# Reviewing a minibinder against a bacterial acyl carrier protein

A lone phenylalanine stands out among the aliphatic and acidic residues of this site on acyl carrier protein/NADH dehydrogenase (ubiquinone) 1 alpha/beta subcomplex 1, from Paraburkholderia caballeronis. All structures and binding outcomes here were computed, not measured.

Target sequence: MDAQSQPAPPLPQTVFDIVAMVLRCDAASLSSTTHLFNDLHVDSLNALEILIELEDAFAIEIGTDDAKKMQTLADVVALVTRMRAQPAQ

Starting 71-residue minibinder: SKREIKKELLQELRQNPAFEDELIAVLEAAGELPEVEQMAGGDPTMRRFLIRAAGISILADEIAAELEAQN

This is the structural model for those sequences.
């Protein structure tokens, strides 16, 4: 367990890789302060694809309230981190 | 699974842009469209995003429930 204290893929990197995959850009060009709609000019279809790919990759469900809050990549990472670490009680 | 159904619905939306009309109808039937529009805050890009995300989620729930009832 201690040798596995860090998940195999780092969660922030996985989020950035998914976003870069959908937008066909270099993940290294992204930062935690990058804004999905304002900085990347993601259209609604690409934003939806990002949402669904995140849900699939992390086995989570992102509700409409949470989807509205996905402003920066840091917001996305924080949301996924919280939901993956404690999915249900 | 619901996630697999959502991915299939995304592909349908990509191939047929008019499919968004069905998503709007799903939101209206569920009584959710006014809340989604309030969440969008008058931003048309956010509105389309939230309509599609919420509509696909509800429709995927309905499809998953129908498949369970058939089995």
């Amino acid at each position: 367990m201690d040798a596995q204290s860090q998940p195999a893929p780092p969660l922030p990197q996985t989020v950035f890789d998914i976003v870069a995959m959908v937008l066909r850009c270099d993940a290294a060009s992204l930062s935690s302060t990058t804004h999905l709609f304002n900085d990347l000019h993601v259209d609604s279809l690409n934003a939806l694809e990002i949402l669904i790919e995140l849900e699939d990759a992390f086995a989570i469900e992102i509700g409409t309230d949470d989807a509205k809050k996905m402003q920066t990549l840091a917001d996305v990472v924080a949301l996924v981190t919280r939901m993956r670490a404690q999915p249900a009680q | 699974s619901k996630r697999e159904i959502k991915k299939e619905l995304l592909q349908e939306l990509r191939q047929n842009p008019a499919f968004e009309d069905e998503l709007i109808a799903v939101l209206e039937a569920a009584g959710e469209l006014p809340e989604v529009e309030q969440m969008a805050g008058g931003d048309p890009t956010m509105r389309r995003f939230l309509i599609r995300a919420a509509g696909i989620s509800i429709l995927a729930d309905e499809i998953a429930a129908e498949l369970e009832a058939q089995n």

The binder's first helix paired basic residues with target Glu49, Glu55, Asp56 and Glu61. Its fourth helix set Phe49 among target Phe37, Ser44, Ala47, Leu48, Leu51 and Ala67. Each design was made from the running best, initially this sequence.

## Design 1: K2L, K7G, F49H

Due to these mutations, the predicted interaction was severely undermined. Binder Lys2 and Lys7 had formed salt bridges with target Glu61 and Asp56, and Phe49 had occupied the hydrophobic patch. The variant could not be placed reliably, leaving the cause unresolved.

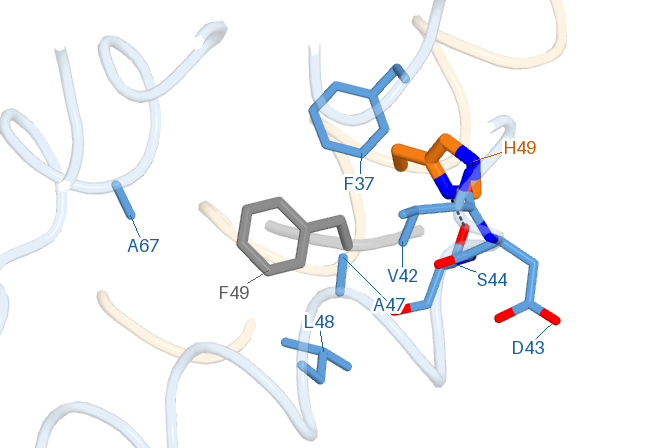
F49H, with the old side chain gray, the new one orange and target residues, including Phe37 and Leu48, blue. Dashes in these pictures mark polar contacts in a single prediction; only those that persist from model to model count as bonds in the text.

## Design 2: E12K, R14Q, T45E

With these mutations, the complex was expected to form about as readily. Binder Gln14 replaced a salt bridge to target Glu49 with a hydrogen bond, while Glu45 traded target Phe37 for a hydrogen bond to the Ser44 backbone. Position 12 made no lasting contact.

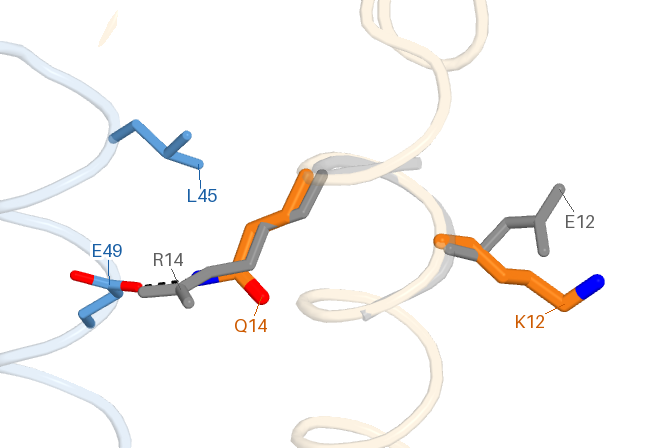
R14Q and E12K, with target Leu45 and Glu49.

## Design 3: K6Y, L50Q, A54T

Under these mutations, predicted binding was far worse, and no reliable arrangement emerged. Binder Lys6 had paired with target Glu55, Leu50 had rested against Thr64, Ala67 and Lys68, and Ala54 had grazed Thr64. Losing either the charge or the hydrophobic packing may have mattered.

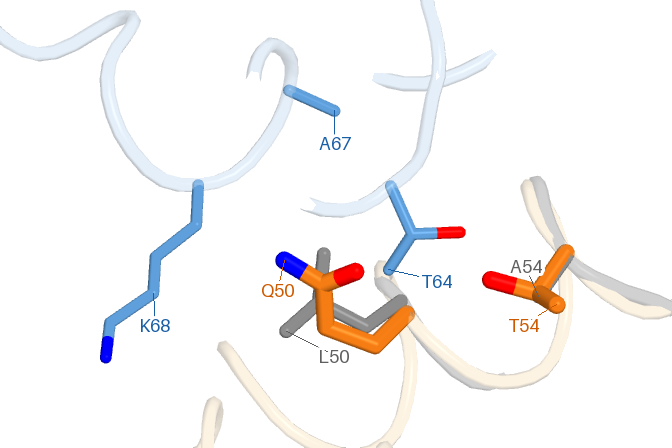
L50Q and A54T laid onto the earlier pose, with target Thr64, Ala67 and Lys68.

## Design 4: K2V, F49I

This pair was computed to be unfavorable. Binder Val2 lost the salt bridge to target Glu61. The shorter Ile49 kept target Phe37, Ser44 and Ala47 but no longer reached Leu48, Leu51 or Ala67. Neither loss was tested alone.

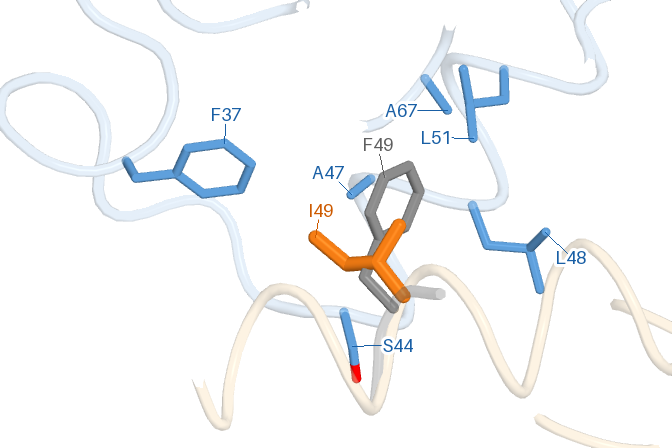
F49I, with target Phe37, Leu48, Leu51 and Ala67.

## Design 5: K6N, R14N

These mutations yielded a looser predicted binder. The short, neutral asparagines gave up salt bridges to target Glu55 and Glu49, although binder Asn14 still met target Leu45. Since design 2 had tolerated a neutral residue 14, losing Lys6 seemed the likelier cause.

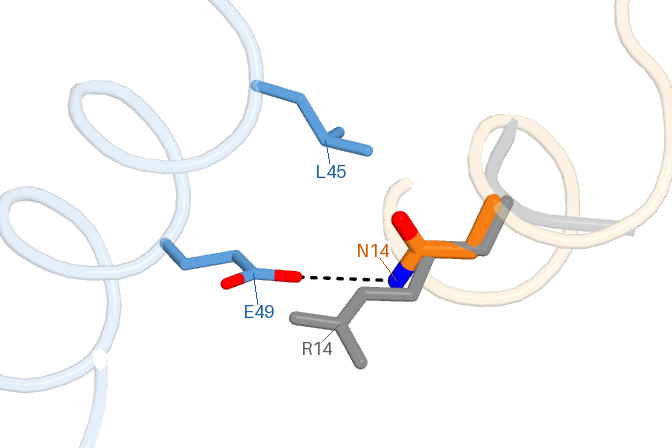
R14N, with target Leu45 and Glu49.

## Design 6: K2R, R3Y, I56R

These mutations weakened the modelled interaction. Binder Arg2 only brushed target Glu61, and Tyr3 left Glu55 and Ala59 for Ile52, Glu53 and Asp56. Binder Lys7 switched its salt bridge from target Asp56 to Glu53. A new bridge from binder Arg56 to target Glu55 apparently did not offset the rearrangement.

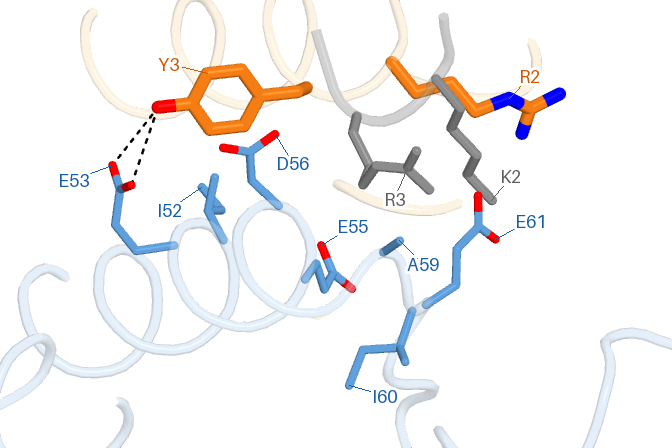
R3Y and K2R, with target Glu53, Asp56 and Glu61.

## Design 7: M39L, T45I, A53V

After these mutations, the complex was expected to form more readily, and this became the running best. Binder Val53 settled against target Leu51 and Ala67, where alanine had only skimmed Leu48 and Leu51. Binder Leu39 and Ile45 kept their predecessors' partners, while Lys6 and Lys7 gained target Ile52. Fuller nonpolar packing plausibly helped.

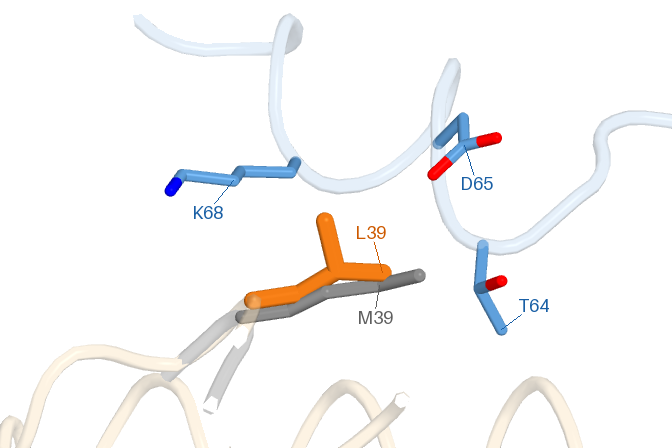
M39L, with target Thr64, Asp65 and Lys68.

## Design 8: L39Y, R48Q

Under this pair, predicted binding was essentially unaffected. Binder Tyr39, in the third helix, still covered target Thr64, Asp65 and Lys68 but lost the backbone hydrogen bond to Lys68. Binder Gln48 added a hydrogen bond to target Ser44, perhaps compensating.

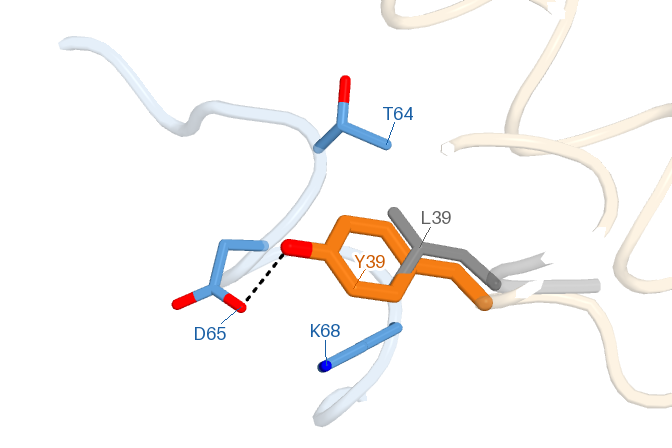
L39Y, with target Thr64, Asp65 and Lys68.

## Design 9: I45H, R48N

These mutations had no appreciable computed effect. Binder His45 let go of target Phe37, and Asn48 scarcely reached Ser44, which binder Arg52 now leaned against. Both original contacts seemed dispensable.

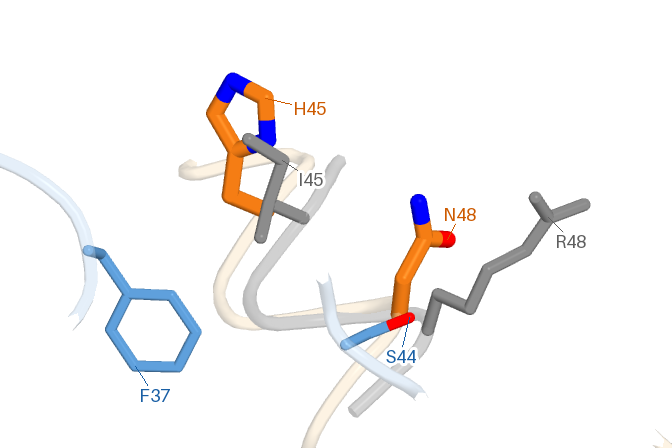
R48N and I45H, with target Phe37 and Ser44.

## Design 10: K7E, L10I, I56S

Applied to the running best, these mutations loosened predicted binding. Binder Lys7 had paired with target Asp56, whereas Glu7 sat near Glu53, suggesting repulsion between acids. Binder Ile10 retained target Leu48, Glu49 and Ile52, and position 56 remained marginal.

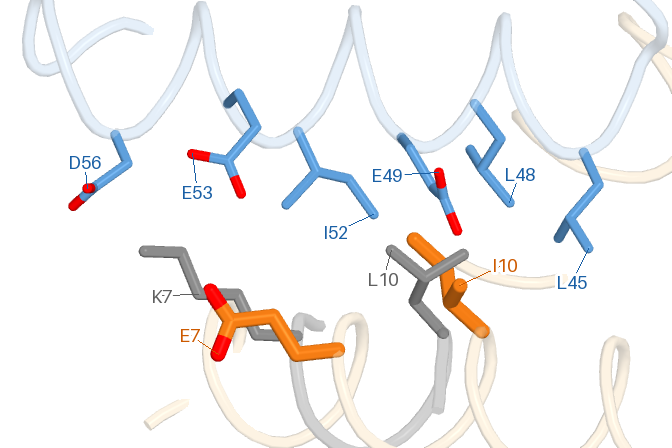
L10I and K7E, with target Leu48, Ile52, Glu53 and Asp56.

## Design 11: R52D, V53A, I56F

The modelled interaction was largely undisturbed by these mutations. Binder Asp52 exchanged a hydrogen bond to target Ser44 for contact with Leu48. Binder Ala53 withdrew from target Leu51 and Ala67, while Phe56 spread onto Leu48 and Ile52, possibly balancing that loss.

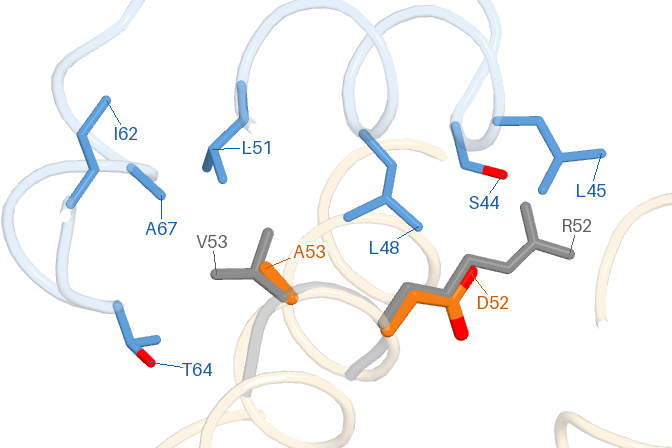
V53A and R52D, with target Ser44, Leu48 and Leu51.

## Design 12: R3S, F49H

With this pair, the complex was predicted to form about as readily. Binder Ser3 held target Asp56 by a hydrogen bond instead of a salt bridge. Binder His49 kept target Phe37 and Ala47 but lost Leu48 and Ala67. A flat ring may have sufficed here, so histidine alone need not explain design 1.

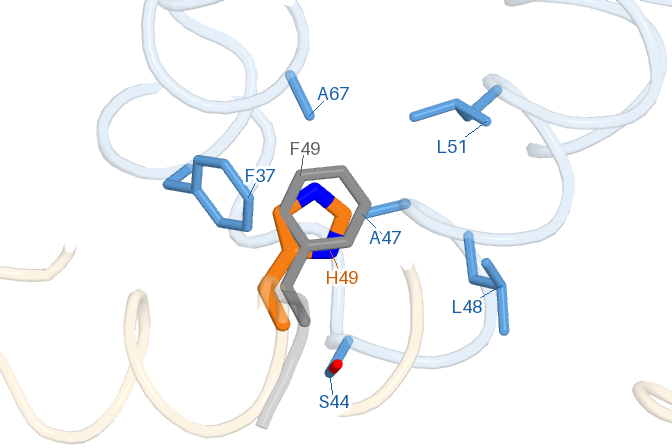
F49H, with target Phe37, Ala47, Leu48 and Ala67.

## Design 13: R14Q, V53A

Under these mutations, computed binding hardly changed. Binder Gln14 again hydrogen-bonded to target Glu49, and Ala53 made only glancing contact with Leu48 and Leu51. Neither the Arg14 salt bridge nor the Val53 packing appeared essential.

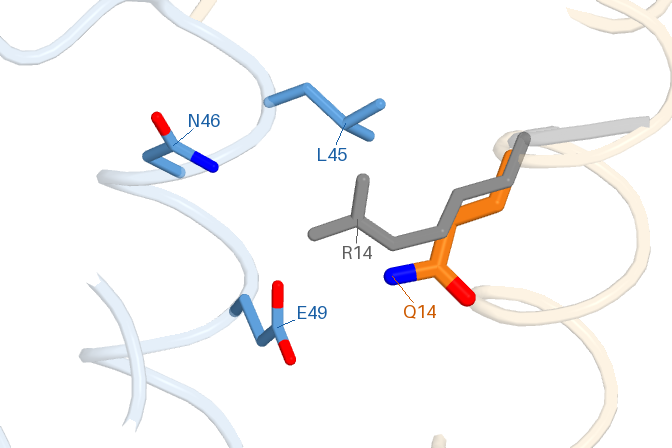
R14Q, with target Leu45, Asn46 and Glu49.

## Design 14: R14A, E35K

This pair was predicted to be roughly neutral. Binder Ala14 kept target Leu45 but lost polar links to Asn46 and Glu49. Binder Lys35 removed an acid from beside target Asp65 without finding a stable partner. The effects may have cancelled.

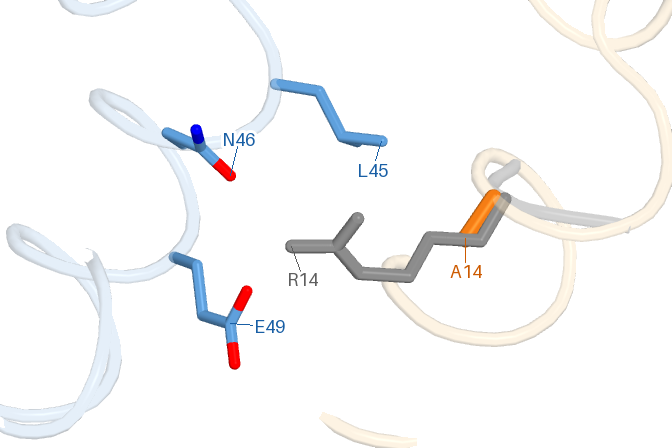
R14A, with target Leu45, Asn46 and Glu49.

## Design 15: K2L, E35M, L50N

These mutations yielded a far looser modelled binder. Binder Asn50 left target Ala67 and Lys68 for Thr64, Leu2 lost the bridge to Glu61, and Met35 grazed Asp65. As in design 3, a polar residue 50 was suspect, though K2L had also accompanied a large decline before.

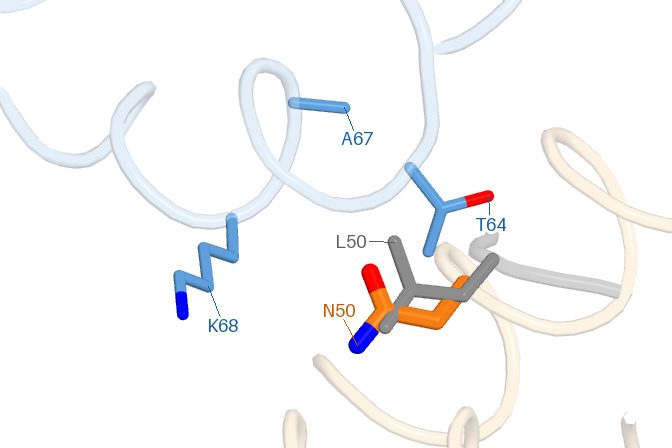
L50N, with target Thr64, Ala67 and Lys68.

## Design 16: K2D, R48F

These mutations left the predicted interaction about the same. Binder Asp2 put a like charge beside target Glu61, and Phe48 hardly met Ser44. Tolerance of this reversal suggested that losing the Lys2 salt bridge did not alone explain earlier declines.

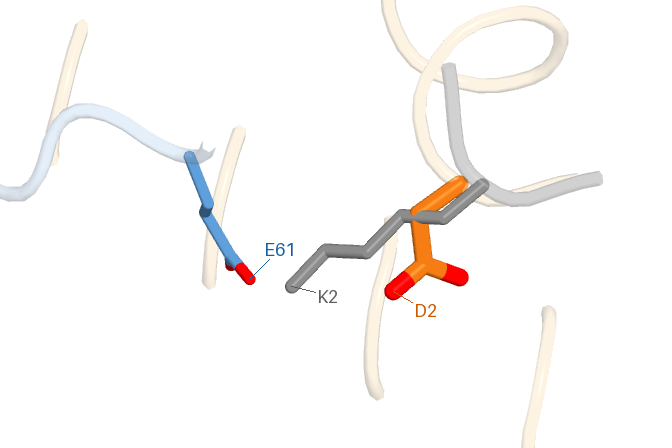
K2D, with target Glu61.

## Design 17: L39H, I45L

After this pair, the complex was expected to form about as readily. Binder His39 lost target Thr64 and the backbone hydrogen bond but stayed against Asp65 and Lys68. Binder Leu45 preserved the contact with target Phe37.

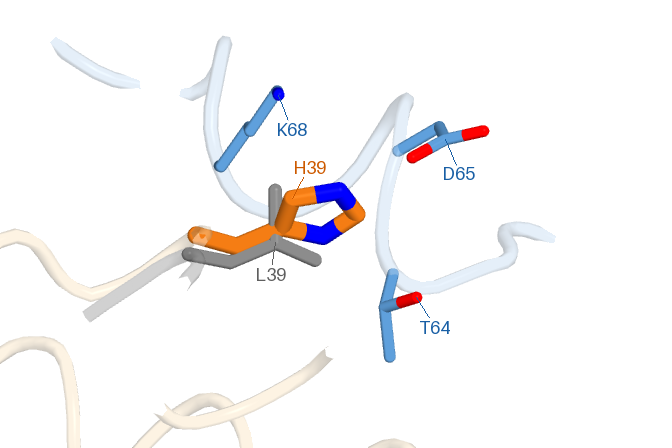
L39H, with target Thr64, Asp65 and Lys68.

## Design 18: R52Y, V53A, E66R

Under these mutations, predicted binding was better, giving a new running best. Binder Arg52 had hydrogen-bonded to target Ser44, whereas Tyr52 lay across Ser44, Leu45 and Leu48. Binder Ile45 also gained a backbone hydrogen bond to target Ser44. The ring's cover of the leucines seemed the likeliest contributor, since the restored Ala53 touched little and Arg66 had no steady partner.

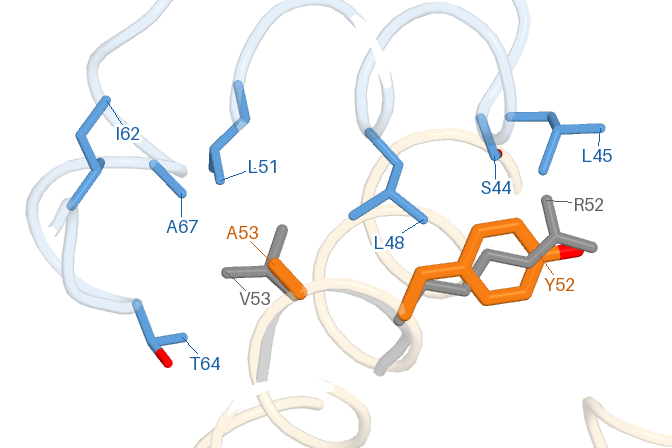
R52Y and V53A, with target Ser44, Leu45, Leu48 and Leu51.

## Design 19: E4R, E35K

This pair was computed to be favorable and was carried forward. Binder Lys35 replaced a like-charge encounter with a salt bridge to target Asp65, which it had not formed in design 14. Binder Arg4 made no lasting contact, though its charge may also have suited this acidic target.

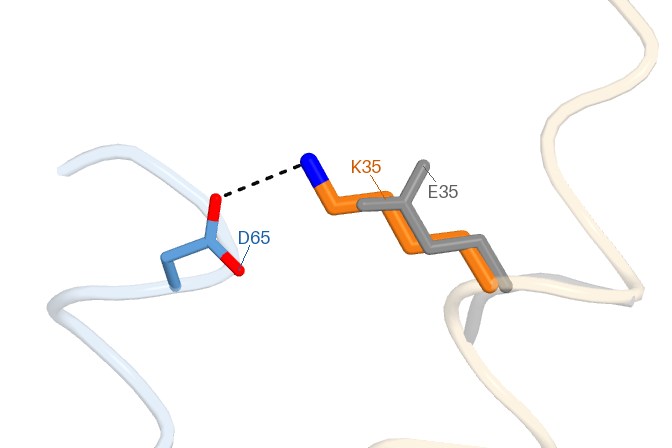
E35K, with target Asp65.

## What this target wants from a binder

Design 19 was the best overall, with far better predicted binding than the start and a confidently modelled interface. It carried E4R, E35K, M39L, T45I, R52Y and E66R.

Final sequence: SKRRIKKELLQELRQNPAFEDELIAVLEAAGELPKVEQLAGGDPIMRRFLIYAAGISILADEIAARLEAQN

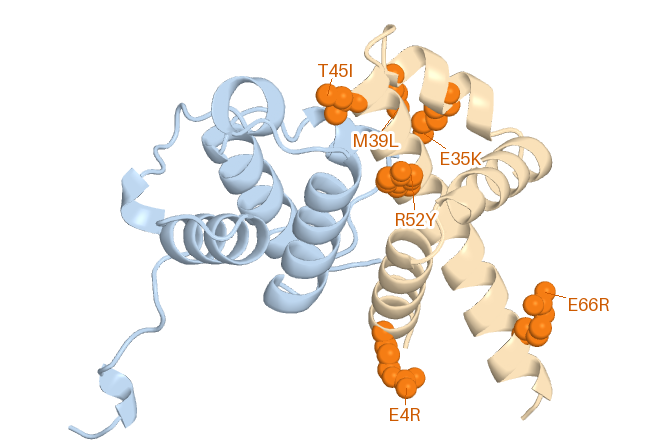
The final complex, with the target pale blue, the binder pale orange and side chains differing from the start as orange spheres.

The predictions favored a hydrophobic center: binder Phe49 between target Phe37, Leu48 and Leu51, binder Leu50 against target Ala67, and binder Tyr52 across target Leu45 and Leu48. Binder Leu10 and Leu13 extended that surface. Around it they favored positive charge, with binder Lys6, Lys7 and Lys35 facing target Glu55, Asp56 and Asp65. Binder positions 39, 45 and 48 accepted varied side chains, and 53 took alanine or valine.

The predictions disfavored designs with a polar residue 50, isoleucine at 49, or a replacement for Lys6 or Lys7. Because mutations always came in groups, each of these preferences remained an inference.